# Side-chain swaps in a nanobody designed against a Cystobacterineae DUSAM domain-containing protein

Target sequence (possibly one domain of the protein): MVEDLEGDWHQLRVLDTRAQQEGTVVLDDALRTLLRRTGPSVAMTTAEVDAGLHTPEAARTLLHQMRQRVTEGSRRLGDALHRMYRLRDQGDLDGARQQMRDLLAVEVVPYYRELAQGQLADLD

Starting nanobody: QLQLVESGGGLVQAGGSMRLSCAASRNLFGIEVGWHRQAPGKQRELVAKIFGESTYYADSVKGRFTISRDNTKNTVYLQMNSLKVEDTAVYYCAARDFKSAQSYWGQGTQVTVSS

Predicted starting complex, target first:
């Protein structure tokens, strides 16, 4: 489960990096399968993913969007965690909880939401 | 279980550079890794952390130290440049697995900066 997510997200990074270097993507059955399988993990519906699979250009845009949700979500969570640690160490537990709540107000990626929710539970 | 093994410490002259490595026994997906240090007579302090694309540095090392990770080798690095005598400490690698809420520590590696 977690290792399956790690593998799919790794492929998103590899393929998006290659597509940016080459300026295009090969829209084959392997790419279609990957994007369909990973869409829910980055909070995209079947309809959103399928809308991106009409042309190589749309698929390149979709791939980049999915990769961006992975990388920007990681950055948001990491930054929020670091603010939370500082506030907790200063004894401001309400401020620390607020960092996780602020993240949850904007983060759509289920895995990052799950981790943030776990941090709130740990602070209580 | 996650095991952490630090390496790369030793003696270095002030102004010099050194790279520490922290090899993990398994994949670091979803794991925050950091470096802490403890100088003689002082409390252990955070030096740097990395989680995914996010890095954090203590003010005392910002601009001089760089934390990075190589997921293919399950290894986190601390590149230390422009070393000062006050950087002398035992450096510990630490990891936090947010899913399990478990924390793990290495045994530490000595860094000694001579004037």
């Amino acid at each position: 489960m977690v290792e399956d997510l790690e593998g799919d997200w790794h492929q998103l990074r590899v393929l998006d990096t290659r597509a940016q270097q080459e300026g295009t993507v090969v829209l084959d059955d392997a790419l279609r399968t990957l994007l369909r399988r990973t869409g829910p993990s980055v909070a995209m519906t079947t309809a959103e993913v399928d809308a991106g699979l009409h042309t190589p250009e749309a698929a390149r845009t979709l791939l980049h969007q999915m990769r961006q949700r992975v990388t920007e979500g990681s950055r948001r969570l990491g930054d929020a965690l670091h603010r939370m640690y500082r506030l907790r160490d200063q004894g401001d537990l309400d401020g620390a909880r607020q960092q996780m709540r602020d993240l949850l107000a904007v983060e759509v990626v289920p895995y990052y939401r799950e981790l943030a929710q776990g941090q709130l539970a740990d602070l209580d | 279980q996650l095991q952490l093994v630090e390496s790369g410490g030793g003696l270095v002259q002030a102004g010099g550079s050194m790279r520490l490595s922290c090899a993990a026994s398994r994949n670091l997906f979803g794991i925050e890794v950091g470096w802490h240090r403890q100088a003689p007579g002082k409390q252990r302090e955070l030096v740097a952390k990395i989680f995914g694309e996010s890095t954090y540095y203590a003010d005392s090392v910002k601009g001089r130290f760089t934390i990075s990770r190589d997921n293919t080798k399950n290894t986190v690095y601390l590149q230390m440049n422009s070393l000062k005598v006050e950087d002398t400490a035992v450096y510990y690698c630490a990891a936090r697995d947010f899913k399990s809420a478990q924390s793990y520590w290495g045994q530490g590696t000595q860094v000694t900066v001579s004037s």

The site was helical, with hydrophobic target residues (Trp9, Leu77, Leu81, Tyr85, Tyr111, Tyr112, Leu115) alongside polar and charged ones. In the starting binder, Phe29 of CDR1 lay against target Trp9 and Tyr111, CDR2 ran along the stretch from target Thr71 to Arg86, and Phe98 of CDR3 rested on target Leu81 and Tyr85.

All structures and effects were computed rather than measured, by predicting each complex and comparing the interfaces. Each mutant was built on, and judged against, the running best. Numbering is sequential along each chain, not by an antibody scheme.

## 1. Glu53Leu + Arg96Gln + Phe98Trp

Glu53Leu + Arg96Gln + Phe98Trp made the modelled interaction much weaker. In the starting binder, Glu53 of CDR2 touched target Thr71 and Arg75, while in CDR3 Arg96 formed a salt bridge with target Asp122. The swaps removed both charges and enlarged the ring facing target Leu81 and Tyr85. The mutant could not be placed reliably, so its contacts were unknown.

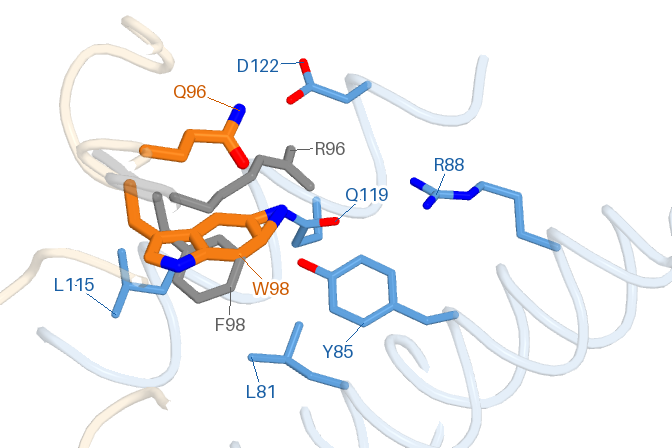
Binder swaps Phe98Trp and Arg96Gln near target Leu81, Tyr85, Arg88 and Asp122, with old side chains gray, new ones orange and target residues blue. Throughout, dashed lines are the polar contacts of just the one model drawn; the text follows the consensus of the predictions, so the two can differ.

## 2. Ser54Phe + Tyr56Ser + Arg96Phe

A large predicted loss followed Ser54Phe + Tyr56Ser + Arg96Phe. In CDR2, Ser54 had hydrogen-bonded to target Asp79, and Tyr56 to target Arg86. Phenylalanine cannot make the side-chain bonds of serine or arginine, and serine lacks tyrosine's reach. Lost polar contacts were thus a plausible cause, although no dependable structure emerged.

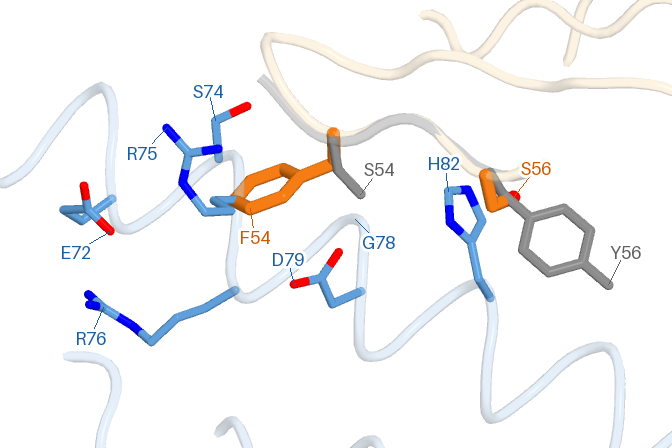
Ser54Phe and Tyr56Ser, laid onto the earlier design's pose, near target Gly78, Asp79 and His82.

## 3. Gly52Ile + Phe98Ile

Gly52Ile + Phe98Ile gave a predicted gain and became the running best. In CDR2, Gly52 had only grazed target Ser74, whereas Ile52 packed against target Trp9, Ser74, Tyr111 and Tyr112. In CDR3, Ile98 kept target Leu81 and exchanged Tyr85 for Leu115. Binder Glu53 gained a salt bridge to target Arg67, while binder Glu32 lost its bonds to target His82 and Tyr85. Covering an aromatic patch with a hydrophobic side chain may have helped, but neither swap was tested alone.

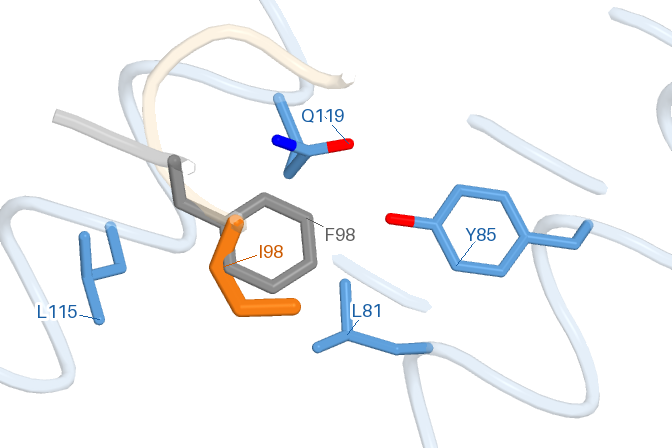
Phe98Ile among target Leu81, Tyr85, Leu115 and Gln119.

## 4. Arg96Tyr + Ile98Phe + Lys99Arg

The predicted effect of Arg96Tyr + Ile98Phe + Lys99Arg, all in CDR3, was negative. Binder Tyr96 hydrogen-bonded to target Tyr85 and removed a like charge near target Arg88, and binder Phe98 returned to that tyrosine. Both changes looked favorable. Binder Arg99, however, lacked the lysine's salt bridge to target Glu114. These mixed changes did not clearly explain the result.

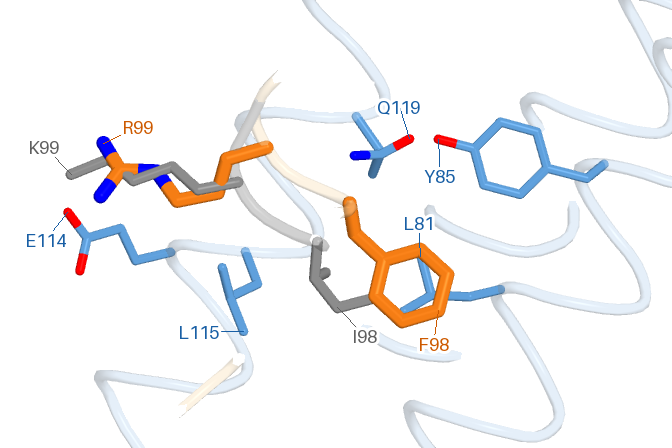
Ile98Phe and Lys99Arg beside target Leu81, Tyr85, Glu114 and Leu115.

## 5. Gly30Asp + Ile98Phe + Lys99Arg

With Gly30Asp + Ile98Phe + Lys99Arg the modelled interaction grew stronger, and all three swaps were carried forward. In CDR1, Asp30 hydrogen-bonded to target Tyr111, which glycine had scarcely reached. Binder Phe98 lay against target Leu81, His82 and Tyr85, binder Glu32 regained target His82, and the bridge from position 99 to target Glu114 was again lost. Mutant 4 shared two of these swaps, so the difference lay in adding Asp30, keeping Arg96, or both.

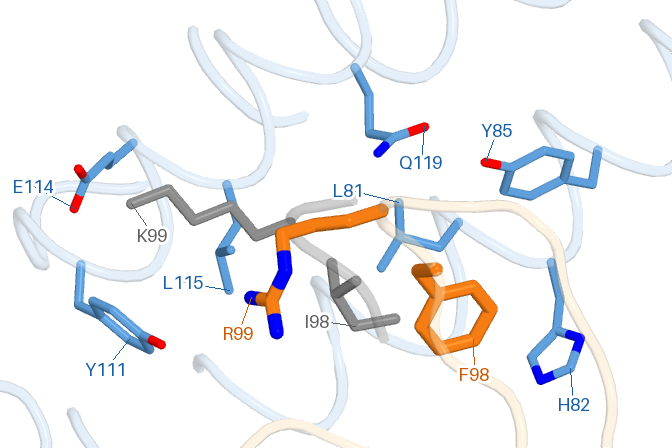
Ile98Phe and Lys99Arg with target Leu81, His82, Tyr85, Glu114 and Leu115.

## 6. Glu32Thr + Ser54Leu + Arg96Ile

Glu32Thr + Ser54Leu + Arg96Ile, one swap in each CDR, had a strongly negative predicted effect. In the running best, Glu32 hydrogen-bonded to target His82, Ser54 bonded to target Ser74, and Arg96 leaned on target Tyr85. The replacements may have been too short or too nonpolar for these roles, but the mutant's position was too uncertain to tell.

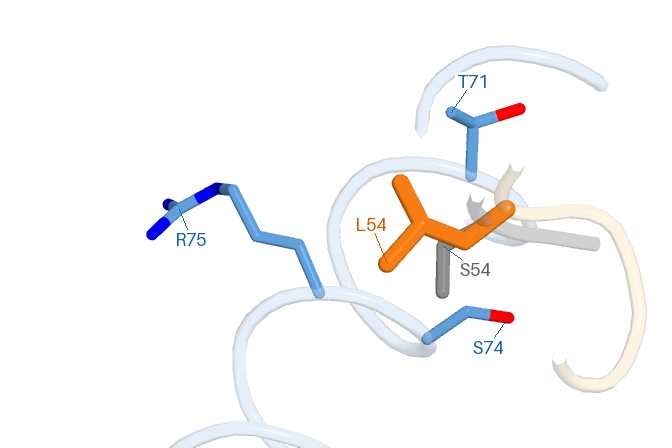
Ser54Leu next to target Thr71, Ser74 and Arg75.

## 7. Asp30Gly + Phe51Trp

Asp30Gly + Phe51Trp weakened the modelled interaction. Restoring glycine removed the hydrogen bond to target Tyr111. In CDR2, the larger Trp51 kept target Leu77 and Gly78 but traded Leu81 for Ser74 and Leu115, and binder Phe98 lost target His82. The result was consistent with a useful Asp30, though the bulkier ring could also have been responsible.

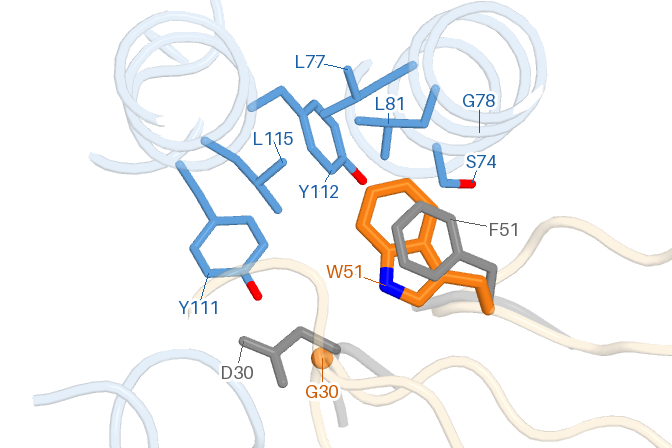
Phe51Trp and Asp30Gly with target Leu77, Gly78, Leu81 and Tyr111.

## 8. Glu32Leu + Phe51Trp + Ala101Met

For Glu32Leu + Phe51Trp + Ala101Met, the predicted loss was large. Binder Leu32 found no stable partner, where glutamate had bonded to target His82. Binder Trp51 again left target Leu81, and Met101 in CDR3 touched target Tyr85 just as alanine had. Since mutant 7 also carried Trp51 and lost less, the swaps at 32 or 101 probably added to the cost.

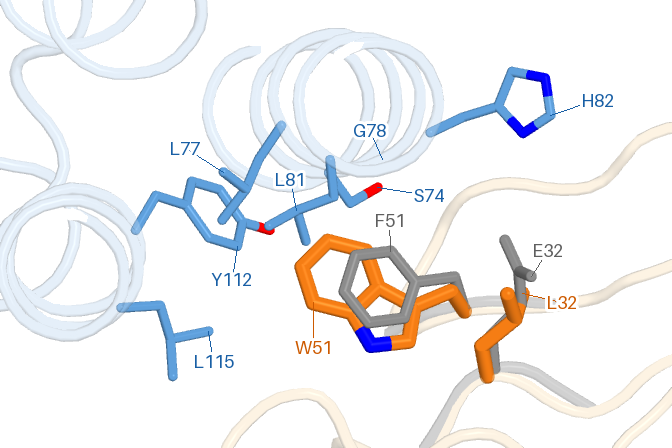
Phe51Trp and Glu32Leu with target Leu77, Leu81, His82 and Tyr112.

## 9. Phe51Lys + Ala101Lys

The modelled interaction became far weaker with Phe51Lys + Ala101Lys. Binder Phe51 had covered target Leu77, Gly78 and Leu81, and binder Ala101 had sat against target Tyr85. No reliable arrangement was found for the mutant. Burying a charge against leucines is generally costly, which may have contributed.

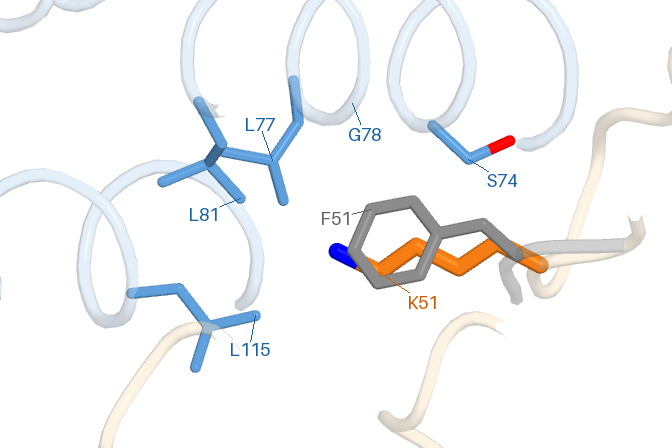
Phe51Lys, superimposed on the earlier design's pose, near target Leu77, Gly78 and Leu81.

## 10. Ile52Gln + Phe98Gln

Ile52Gln + Phe98Gln produced a predicted loss. Binder Gln52 hydrogen-bonded to target Tyr111 and Tyr112 but gave up isoleucine's packing against target Trp9, Ser74 and Tyr112. Binder Gln98 kept target Leu81 and bonded to Tyr85, yet no longer packed against that ring or target His82. The new hydrogen bonds apparently did not repay the lost nonpolar contact.

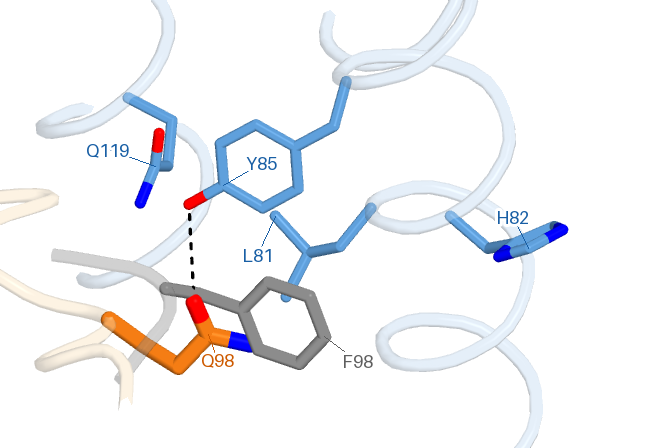
Phe98Gln among target Leu81, His82, Tyr85 and Gln119.

## 11. Glu53Val + Arg96Tyr

The predicted effect of Glu53Val + Arg96Tyr was sharply negative. Binder Val53 still touched target Val70 and Thr71 but could not form glutamate's salt bridges with target Arg13 and Arg67. Binder Tyr96, like arginine, rested on target Tyr85. Lost charge pairing was the most visible explanation, although Tyr96 had also accompanied the loss in mutant 4.

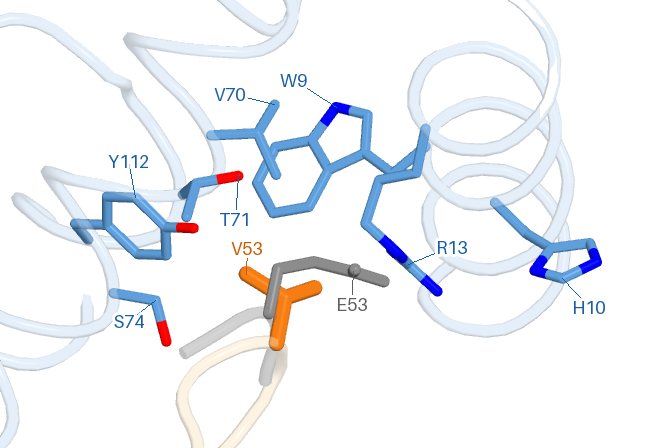
Glu53Val near target Arg13, Val70, Thr71 and Ser74.

## 12. Ile52Asn + Ser54Gly

Ile52Asn + Ser54Gly left the modelled interaction much weaker. These CDR2 swaps put a polar amide where isoleucine had met target Trp9 and Tyr112, and deleted the hydroxyl that had bonded to target Ser74. Glycine may also have loosened the loop, but the predicted complex was too doubtful to interpret.

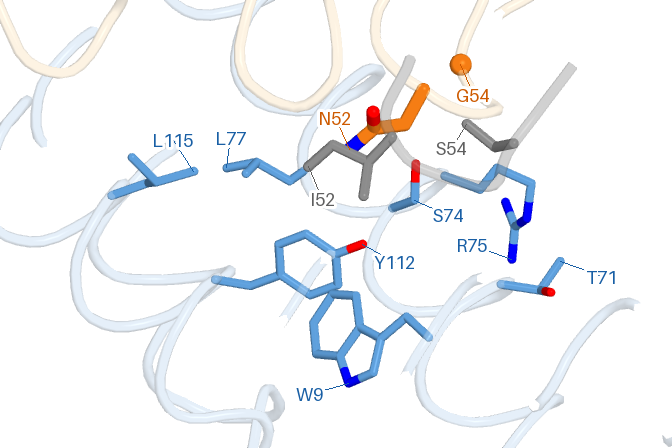
Ile52Asn and Ser54Gly with target Trp9, Ser74, Arg75 and Tyr112.

## 13. Asp30Leu + Phe51Leu + Ser54Ala

A steep predicted loss came with Asp30Leu + Phe51Leu + Ser54Ala. Binder Leu30 and Ala54 lacked the groups that had hydrogen-bonded to target Tyr111 and Ser74, and binder Leu51 offered less surface than the ring that had covered target Leu77 and Leu81. Without a trustworthy placement, the new contacts could not be assessed.

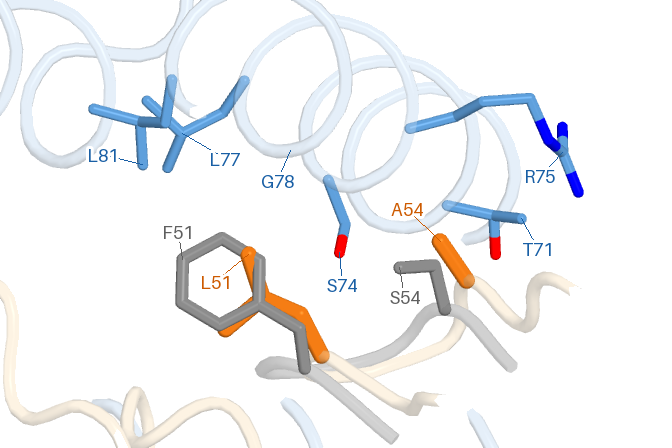
Phe51Leu and Ser54Ala beside target Ser74, Arg75, Leu77 and Leu81.

## 14. Glu53Gln + Arg99Leu

Glu53Gln + Arg99Leu had a negative predicted effect. Binder Gln53 hydrogen-bonded to target Thr71 and the backbone of target Trp9, but the salt bridges to target Arg13 and Arg67 disappeared. Binder Leu99 settled against target Leu115, which arginine had only brushed. Because glutamine nearly matches glutamate in shape, the result pointed, like mutant 11, toward a role for the charge.

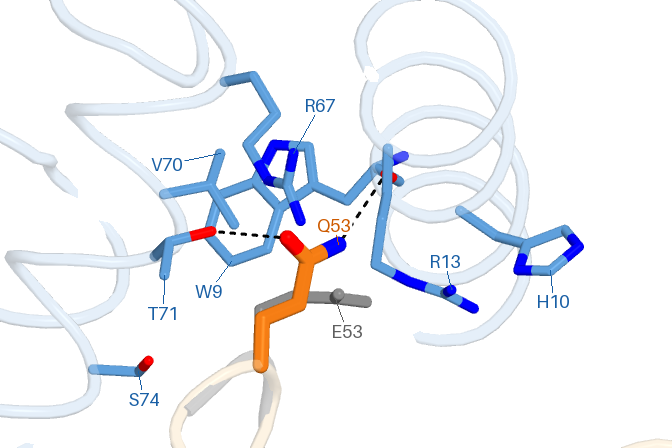
Glu53Gln near target Trp9, Arg13, Arg67 and Thr71.

## 15. Phe29Thr + Ile52Leu

Phe29Thr + Ile52Leu greatly weakened the modelled interaction. In CDR1, Phe29 had spanned target Val2, Glu6, Trp9 and Tyr111, whereas threonine hardly reached Glu6. Binder Leu52 retained only target Tyr112, and binder Glu53 lost its bridge to target Arg67. Both swapped positions thus withdrew from target Trp9, a plausible source of the loss.

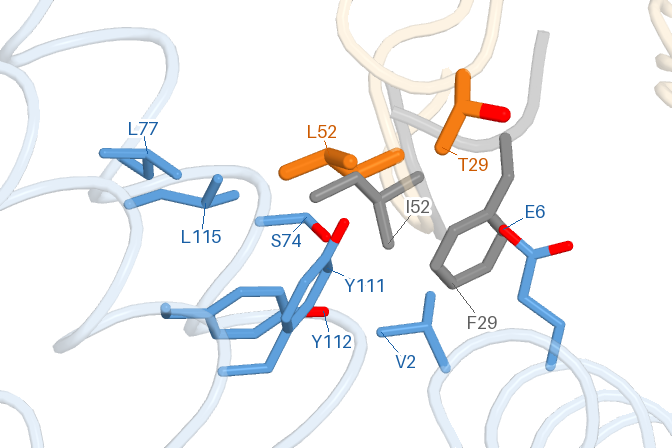
Ile52Leu and Phe29Thr with target Val2, Glu6, Tyr111 and Tyr112.

## 16. Phe51Tyr + Ile52Tyr + Arg96Ile

Phe51Tyr + Ile52Tyr + Arg96Ile brought a large predicted loss. The swaps added a hydroxyl to the ring facing target Leu77 and Leu81, enlarged the side chain facing target Trp9 and Tyr112, and shortened the one on target Tyr85. Crowding in CDR2 was possible, but no credible complex was obtained to show it.

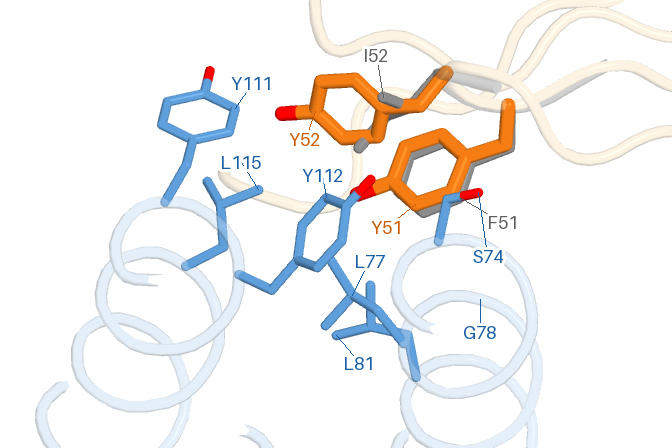
Ile52Tyr and Phe51Tyr, laid onto the earlier design's pose, near target Leu77, Leu81, Tyr111 and Tyr112.

## The overall best and what the predictions favored

Mutant 5 was the overall best, with a modelled interaction far stronger than at the start. Its net changes were Gly30Asp + Gly52Ile + Lys99Arg, position 98 having returned to phenylalanine.

Final nanobody: QLQLVESGGGLVQAGGSMRLSCAASRNLFDIEVGWHRQAPGKQRELVAKIFIESTYYADSVKGRFTISRDNTKNTVYLQMNSLKVEDTAVYYCAARDFRSAQSYWGQGTQVTVSS

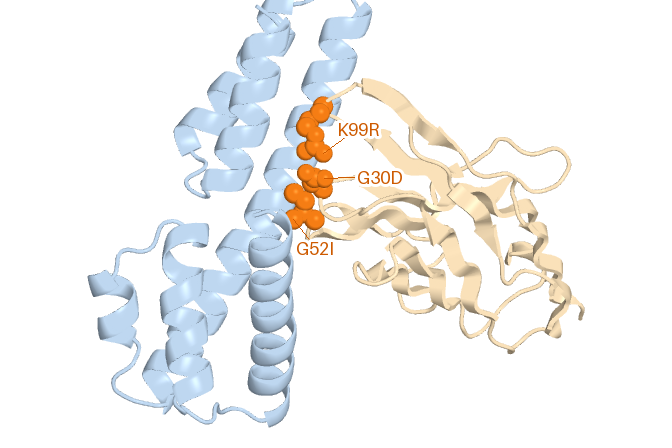
The final complex, with the target pale blue, the binder pale orange and the side chains that differ from the start as orange spheres.

Because swaps always came in groups, the preferences at single positions remained inferences. The predictions favored hydrophobic binder side chains on two patches: Phe29 and Ile52 around target Trp9, Tyr111 and Tyr112, and Phe51 and Phe98 along target Leu77, Leu81 and Tyr85. Around these they favored matched polar groups, with binder Glu53 pairing with target Arg13 and Arg67, and binder Asp30, Glu32 and Ser54 hydrogen-bonding to target Tyr111, His82 and Ser74, respectively. Every mutant that replaced binder Arg96 fared worse, though its contacts did not show why, and binder Arg99 made little contact.

The changes to avoid, on these predictions, were polar or charged residues at the hydrophobic positions, a larger or smaller side chain at binder position 51, loss of the acids at 30, 32 and 53, and replacement of the small hydroxyl-bearing serine at 54.